# Side-chain edits in a minibinder against FlgA

The target was the flagella basal body P-ring formation protein FlgA, from Lelliottia.

Target sequence: MIYRVLSLSVPRYGKLFFRFTLTASLLSFAAASFAAPPTPASARKQVHSRVQQAASDAIRQEAQRSRWEDYQAKLNLFIPSEISQYAPCGVPLTVSMPNGERLDLRRLRFDVRCESANGWEVAVTVKPDIYLSVLMAKNTLERGHVLGASDITLKKFNISNLRSGYVTHPDDVVGLTLKRRVRELQPISMSQLDSPVMVERGQRVLMIADQDGVEARTMGIASKKGRKGEMIKVKNESSEREVTAIVSDMGVVRTSLSAKN

Starting binder sequence: MSLKEKLSEALKEAAREEFQKVAEREYKKVNWKVEPEDDNTLIARSEDGKGEYRLRLPDPGGKYDYKSIVKKFIENF

Predicted starting complex, target first:
């Protein structure tokens, strides 16, 4: 009966289906054999990582110098779009600050260099958001009010955009008189307080330097008038060297040592 | 002499030596006389009578290079 011969023709279509499956496997084999080399890290990612580390280190050093406690820093990096035209650097990036002596916490600037044969250079700006506990008025305080401990509180505040100063220690301000109104829950700064003149221009003042438990005292001449906490230049009468010192008390200035050379 | 007194005398001599060196450099020909005021305080006066330093030193039991510290104060102050 001819029906059985026609049924055998249908299995031949199954073999044709099997041929397409083998072709697909060969294409998969070719694709696997020519897998792309590992994608290198982008120049942008290299710069981001390296600058984030450098900025964090700079802020940590400033925190130690300024004796900040429990600060929090968020870093906002601004990498020029031209970085997208550069190949990843094959060597560790060189990072420097254009002015290594000046630290502006509102804006940090880094020069980043790839010092390979086809190297490049970009300038990166970092704007930190630094939060720490600062003194604030509990309630609005009027001009002429004498600050008491009960008038103030400590609160976390972003100091990175402050144009006025801030204060972190109550003993620096308790007992001082407000020169102007201070609004509730605003940071207190020394500029809002009446601090008496403690050193006059040309006044002979006591200069004190302290380091490592050693205290040295000598006399000097103030270059300008100063209020408590102000930095002024004072000429040491003995060495005739001019040093920068902080006004600490009536007729008294304090200085920190700096290395010579 | 007690141990404290012996260490105090050593500190004064170290301070005197550094004052002499720095004064010769900064004032060229000026010598200093270093005199004790108390156990750990020194007064140094220049021969010309124009300079006076009062130095209060830490207790001798510390891990301080007193000669280097005194030199740093004199050179930078």

Every structure and effect described here was computationally predicted, not measured.

## Tyrosine 64 to leucine, phenylalanine 73 to valine

Our first candidate performed about level in silico with the starting design, which stayed the baseline. The binder's Leu64 still rested against target Asp212. Val73 kept target Ala216 and Leu257 but lost Ala209, Asp210, Gln211 and Val214, so the ring's wider reach seemed dispensable in this combination.

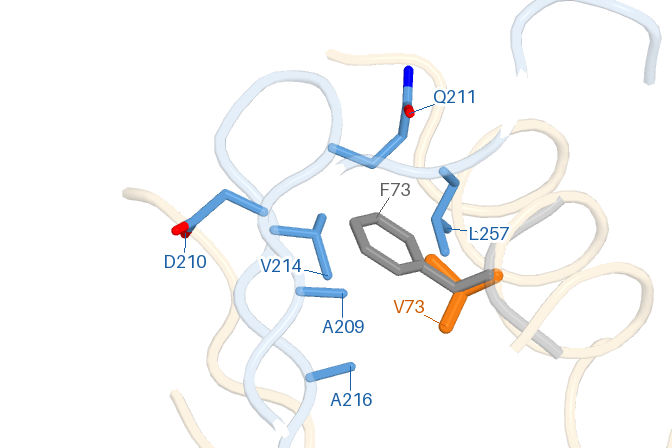
Phenylalanine 73 to valine, old side chain gray and new orange, with target residues including Ala216 and Leu257 in blue. The close-ups each come from a single predicted structure, whose polar contacts are dashed; the text goes by what most predictions agree on, which may be fewer bonds.

## Arginine 56 to aspartate, phenylalanine 73 to tyrosine, phenylalanine 77 to aspartate

Predicted affinity decreased sharply, and no reliable pose emerged. In the baseline, binder Phe77 lay against target Met207, Ala209 and Ala216, probably poor company for a charge. Asp56 may also have repelled target Glu215.

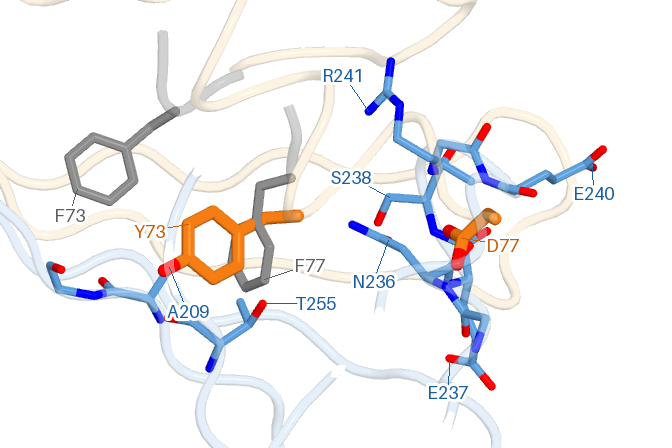
Phenylalanine 77 to aspartate and phenylalanine 73 to tyrosine, overlaid on the earlier pose near target Ala209 and Asn236.

## Glutamate 26 to tyrosine, leucine 57 to asparagine

This candidate underperformed the baseline in silico. The binder lost Glu26's salt bridge to target Arg241 and Leu57's packing against target Val214. Neither replacement found a steady partner, so either loss could have mattered.

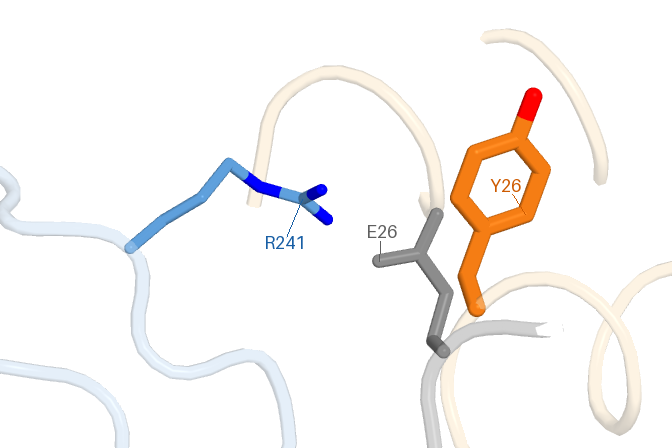
Glutamate 26 to tyrosine near target Arg241, with the old binder overlaid on the new pose.

## Tyrosine 27 to asparagine, tyrosine 53 to threonine, phenylalanine 77 to serine

Here we saw a large decrease in predicted affinity, with the binder's placement uncertain. Both tyrosines had touched target Ser238, and Tyr53 had hydrogen-bonded to target Asn236. Small polar replacements probably could not cover the surface these rings and Phe77 had occupied.

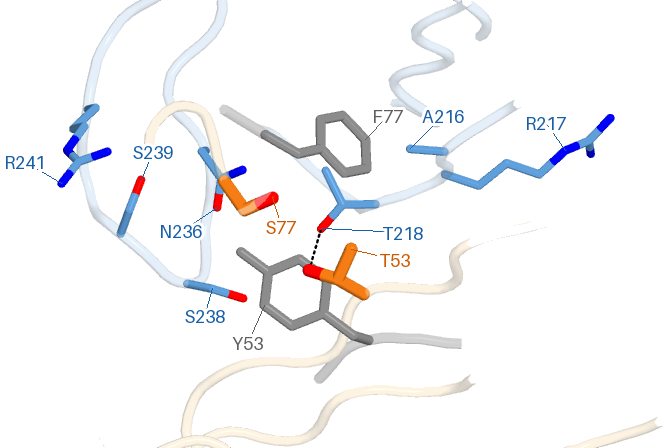
Phenylalanine 77 to serine and tyrosine 53 to threonine, near target Thr218, Asn236 and Ser238.

## Arginine 54 to tryptophan, phenylalanine 73 to leucine, phenylalanine 77 to tyrosine

Together, these edits decreased predicted affinity. Binder Trp54 kept the backbone bond to target Arg217, and Tyr77 added hydrogen bonds to the target backbone at Met207 and Ile208. Leu73, however, reached only target Ala216. Since valine had been tolerated there, lost packing alone was an incomplete explanation.

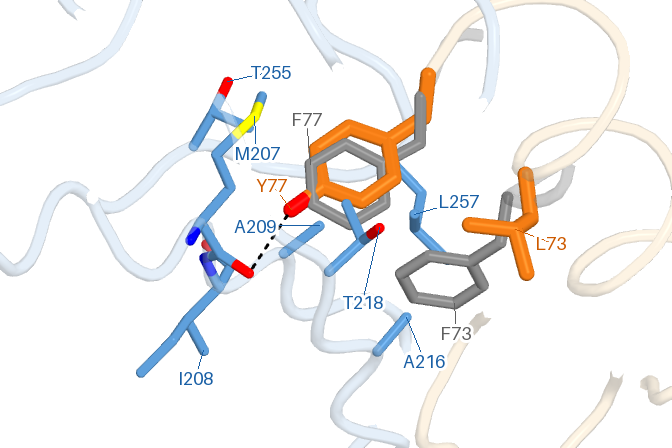
Phenylalanine 77 to tyrosine and phenylalanine 73 to leucine, near target Met207, Ile208 and Ala216.

## Leucine 55 to histidine, phenylalanine 73 to methionine

This pair greatly underperformed in silico, leaving no dependable structure to inspect. Both original side chains had touched target Ala216, whose methyl group may have been a poor partner for polar histidine.

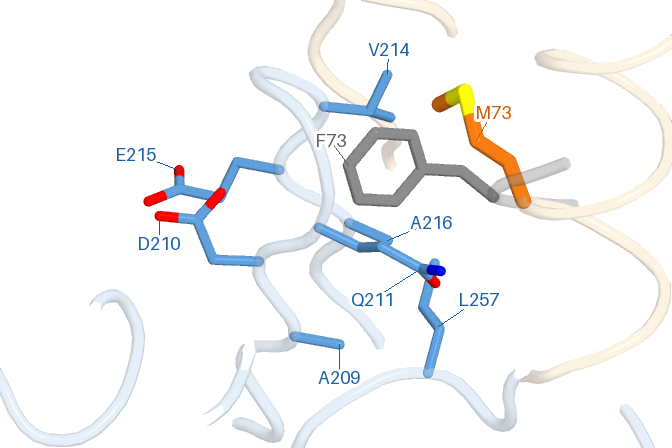
Phenylalanine 73 to methionine, near target Ala209, Val214 and Ala216.

## Tyrosine 64 to glutamine, phenylalanine 73 to arginine

Predicted affinity fell far below the baseline, and the pose was unresolved. Binder Tyr64 had leaned on target Asp212, while Phe73 had met target Ala209, Val214, Ala216 and Leu257. Burying arginine's charge among those nonpolar groups was plausibly costly.

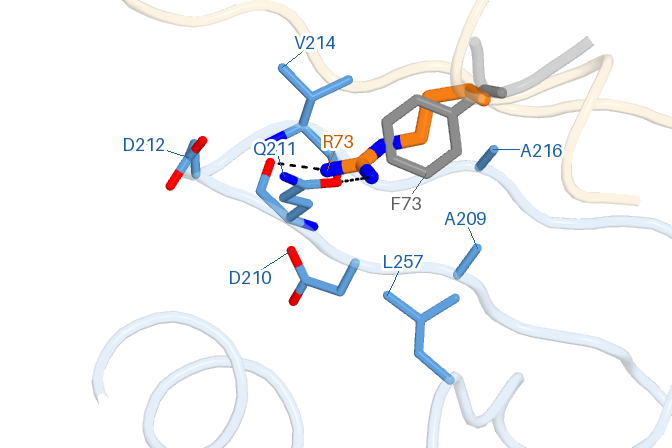
Phenylalanine 73 to arginine, near target Val214, Ala216 and Leu257.

## Tyrosine 27 to glycine, proline 58 to lysine, asparagine 76 to histidine

Predicted affinity increased, and all three edits entered the new baseline. Consider binder position 58. Proline, which lacks a backbone NH, had simply rested against target Gly213 and Val214. Lysine made a backbone hydrogen bond with Gly213 and a salt bridge to target Asp210.

Meanwhile, binder His76 settled against target Lys260, which asparagine had only grazed, and Gly27 gave up tyrosine's contacts with target Ser238 and Ser239. Lysine offered an attractive explanation, but no candidate isolated it.

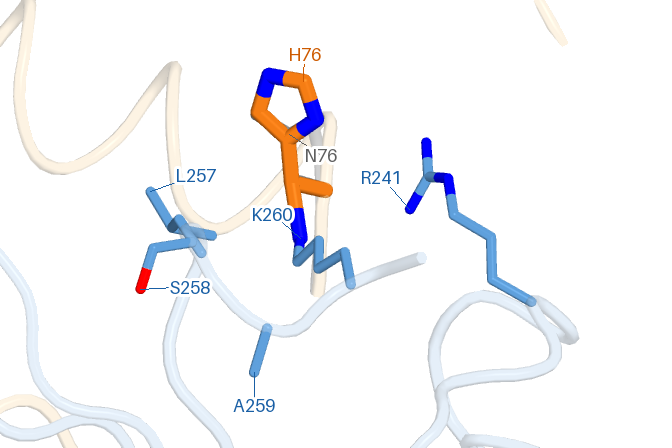
Asparagine 76 to histidine, near target Leu257 and Lys260.

## Arginine 54 to methionine, isoleucine 69 to methionine

Against that new baseline, this candidate underperformed in silico. Binder Met54 preserved the backbone bond to target Arg217, while Met69 kept target Val214 but lost Asp212. The pose shifted, and new hydrogen bonds from binder His76 to target Thr255 and Ser256 apparently did not compensate.

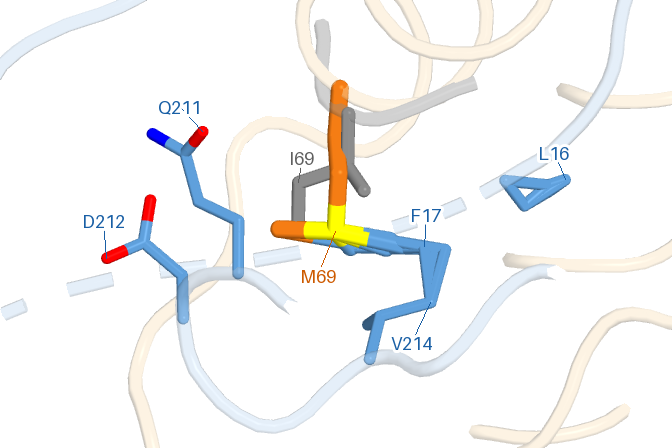
Isoleucine 69 to methionine near target Asp212 and Val214, with the old binder overlaid on the new pose.

## Glutamate 26 to phenylalanine, isoleucine 74 to aspartate, histidine 76 to tyrosine

The result was a decrease in predicted affinity. Binder position 26 had little contact to lose by then, and Asp74 retained the backbone bond to target Arg241. Tyr76 traded target Lys260 for Ala209 and Gln211. The helix end may have been disturbed, since binder Glu75 lost its own bond to Arg241.

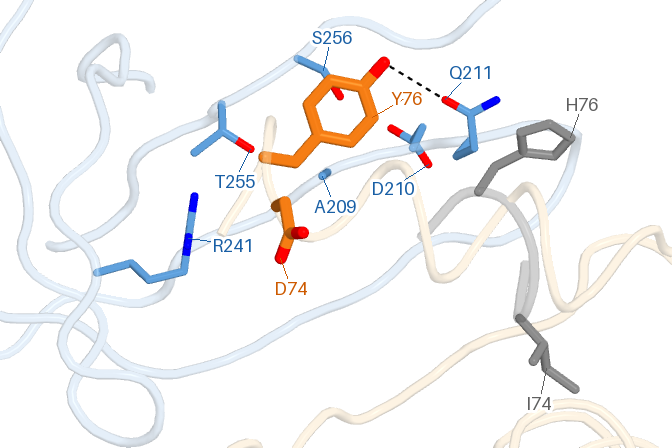
Histidine 76 to tyrosine and isoleucine 74 to aspartate near target Gln211 and Arg241, with the old binder overlaid on the new pose.

## Tryptophan 32 to phenylalanine, proline 36 to isoleucine, glycine 51 to lysine

In silico, this trio underperformed by a wide margin. Binder positions 32 and 36 had no stable target contact before or after, so any effect presumably came through the fold. Lys51 gained bonds to the target backbone at Glu237 and Ser238, but its neighbours Glu52 and Tyr53 lost theirs to target Ser238 and Asn236, respectively.

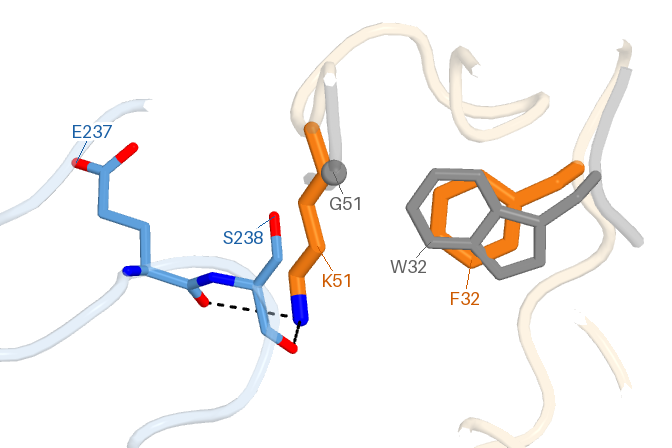
Glycine 51 to lysine and tryptophan 32 to phenylalanine, with target Glu237 and Ser238.

## Glycine 27 to tyrosine, histidine 76 to glutamate

This candidate outperformed the baseline in silico and replaced it. Where histidine had touched target Lys260, Glu76 lay against target Leu257 and hydrogen-bonded to Ser258, including its backbone. A carboxylate accepts such bonds well, which may have helped. The restored Tyr27 made no steady target contact, although it could have supported the binder's fold.

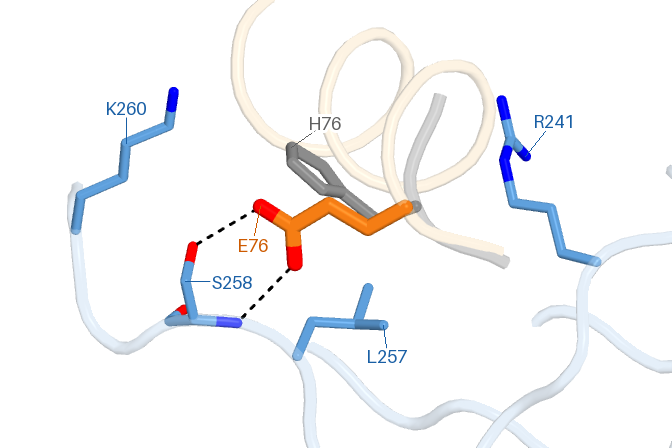
Histidine 76 to glutamate, near target Leu257, Ser258 and Lys260.

## Leucine 55 to phenylalanine, arginine 56 to proline, serine 68 to aspartate

A steep decrease in predicted affinity followed, with no trustworthy pose. Binder Arg56 had held target Glu215 through backbone pairing and a salt bridge. Proline removed both the NH and the charge, probably disrupting the strand. Phe55 may have crowded target Ala216, whereas Ser68 had been peripheral.

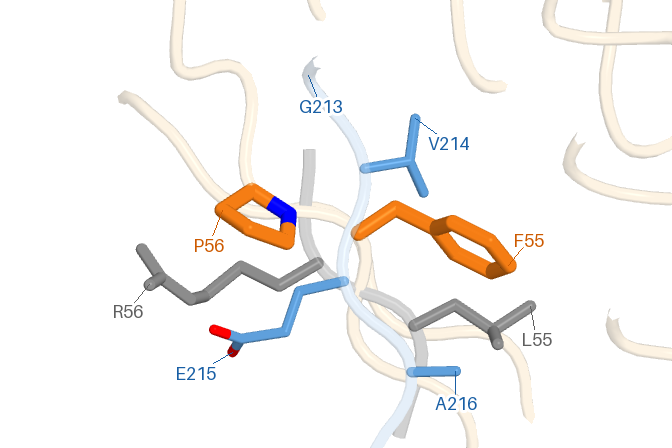
Arginine 56 to proline and leucine 55 to phenylalanine, overlaid on the earlier pose near target Glu215 and Ala216.

## Arginine 54 to tryptophan, phenylalanine 73 to tryptophan

The double tryptophan candidate underperformed heavily in silico. Binder Trp54 kept its backbone pairing with target Arg217, but Trp73 lost all steady target contact, perhaps because it was too bulky. Binder Asp59 also lost its backbone bond to target Gly213.

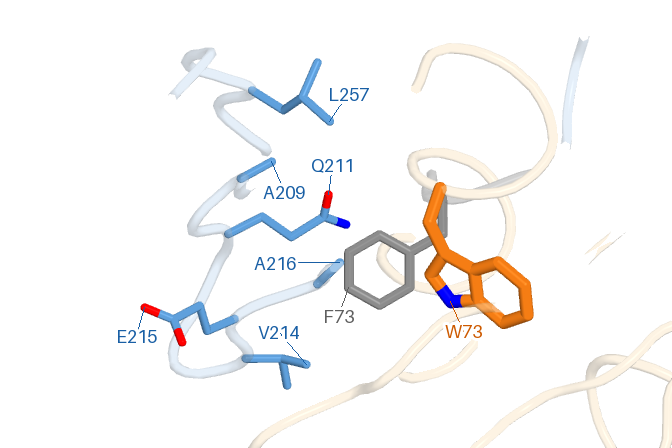
Phenylalanine 73 to tryptophan, with target Ala209, Val214 and Ala216.

## Leucine 55 to glutamate, leucine 57 to tyrosine, aspartate 59 to glutamate

Predicted affinity decreased greatly, and the binder could not be placed reliably. Glu55 would have brought a charge against target Ala216, a likely penalty. The other edits might have disturbed the pairing around target Gly213.

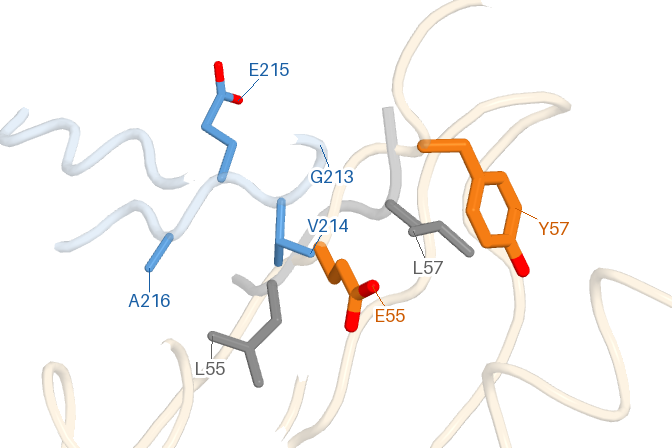
Leucine 55 to glutamate and leucine 57 to tyrosine, overlaid on the earlier pose near target Val214 and Ala216.

## Phenylalanine 73 to leucine, phenylalanine 77 to glutamate

The baseline far outperformed this candidate in silico. Binder Leu73 retained only target Ala216, Glu77 merely brushed target Leu257, and the pose moved. Removing both rings probably left too little nonpolar surface to seat this end of the binder.

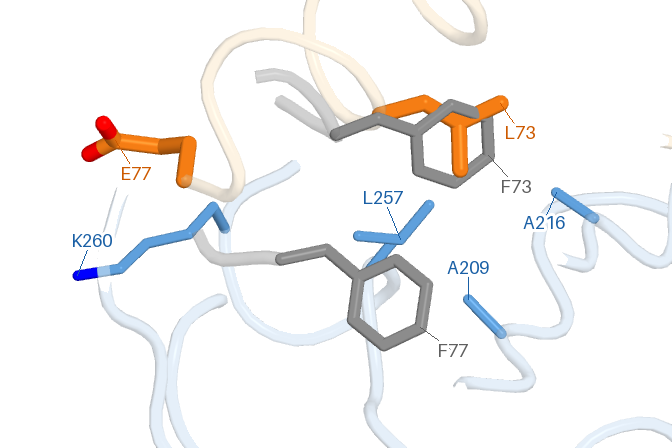
Phenylalanine 77 to glutamate and phenylalanine 73 to leucine near target Ala216 and Leu257, with the old binder overlaid on the new pose.

## Glutamate 76 to leucine, phenylalanine 77 to serine

These edits brought a large decrease in predicted affinity. Binder Leu76 lost the hydrogen bonds to target Ser258. Ser77 kept the backbone bonds to target Asn236 and Ser239 but none of the ring's packing, suggesting that those bonds alone were insufficient.

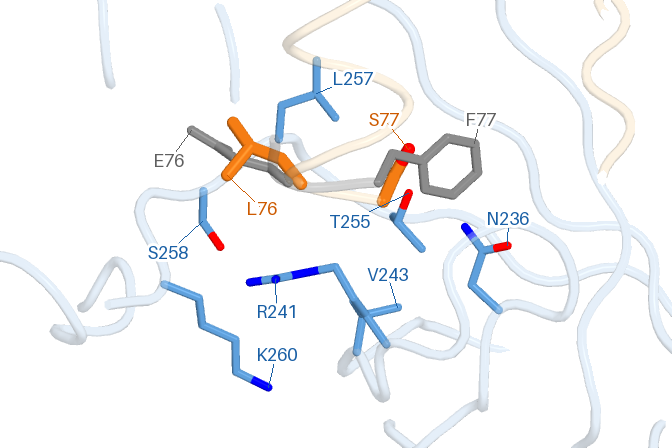
Phenylalanine 77 to serine and glutamate 76 to leucine, near target Asn236 and Ser258.

## Proline 58 to lysine and asparagine 76 to glutamate, taken together

That left us with the best design, which differed from the start by these two edits and far outperformed it in silico, with a confidently predicted interface.

Final binder sequence: MSLKEKLSEALKEAAREEFQKVAEREYKKVNWKVEPEDDNTLIARSEDGKGEYRLRLKDPGGKYDYKSIVKKFIEEF

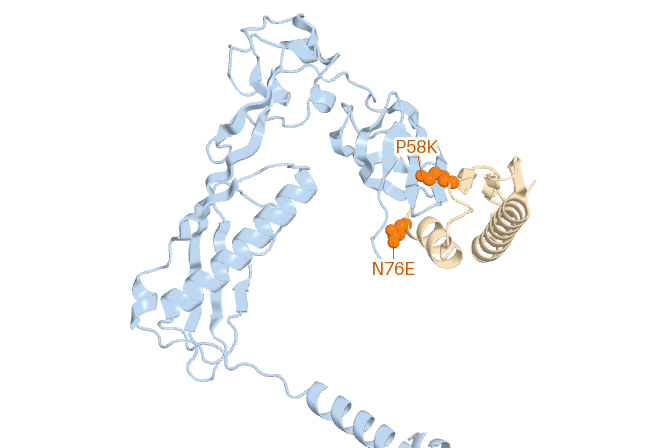
The final complex, target pale blue and binder pale orange, with binder Lys58 and Glu76 as orange spheres.

So what did FlgA want? The predictions favored a binder strand and loop whose backbone, at positions 54, 56, 58 and 59, paired with target Arg217, Glu215 and Gly213. They favored nonpolar Leu55, Ile69, Phe73 and Phe77 over the target patch around Ala209, Val214 and Ala216. Every candidate replacing Leu55 or Phe77 underperformed, always alongside other edits, while position 73 tolerated valine once.

Around that core, the predictions favored matched polar partners: binder Tyr53 with target Asn236, Arg56 with target Glu215, Lys58 with target Asp210, and Glu76 with target Ser258. They argued against charge at binder positions 55, 73 and 77, proline within the pairing strand, tryptophan at 73, and a small polar side chain at 77.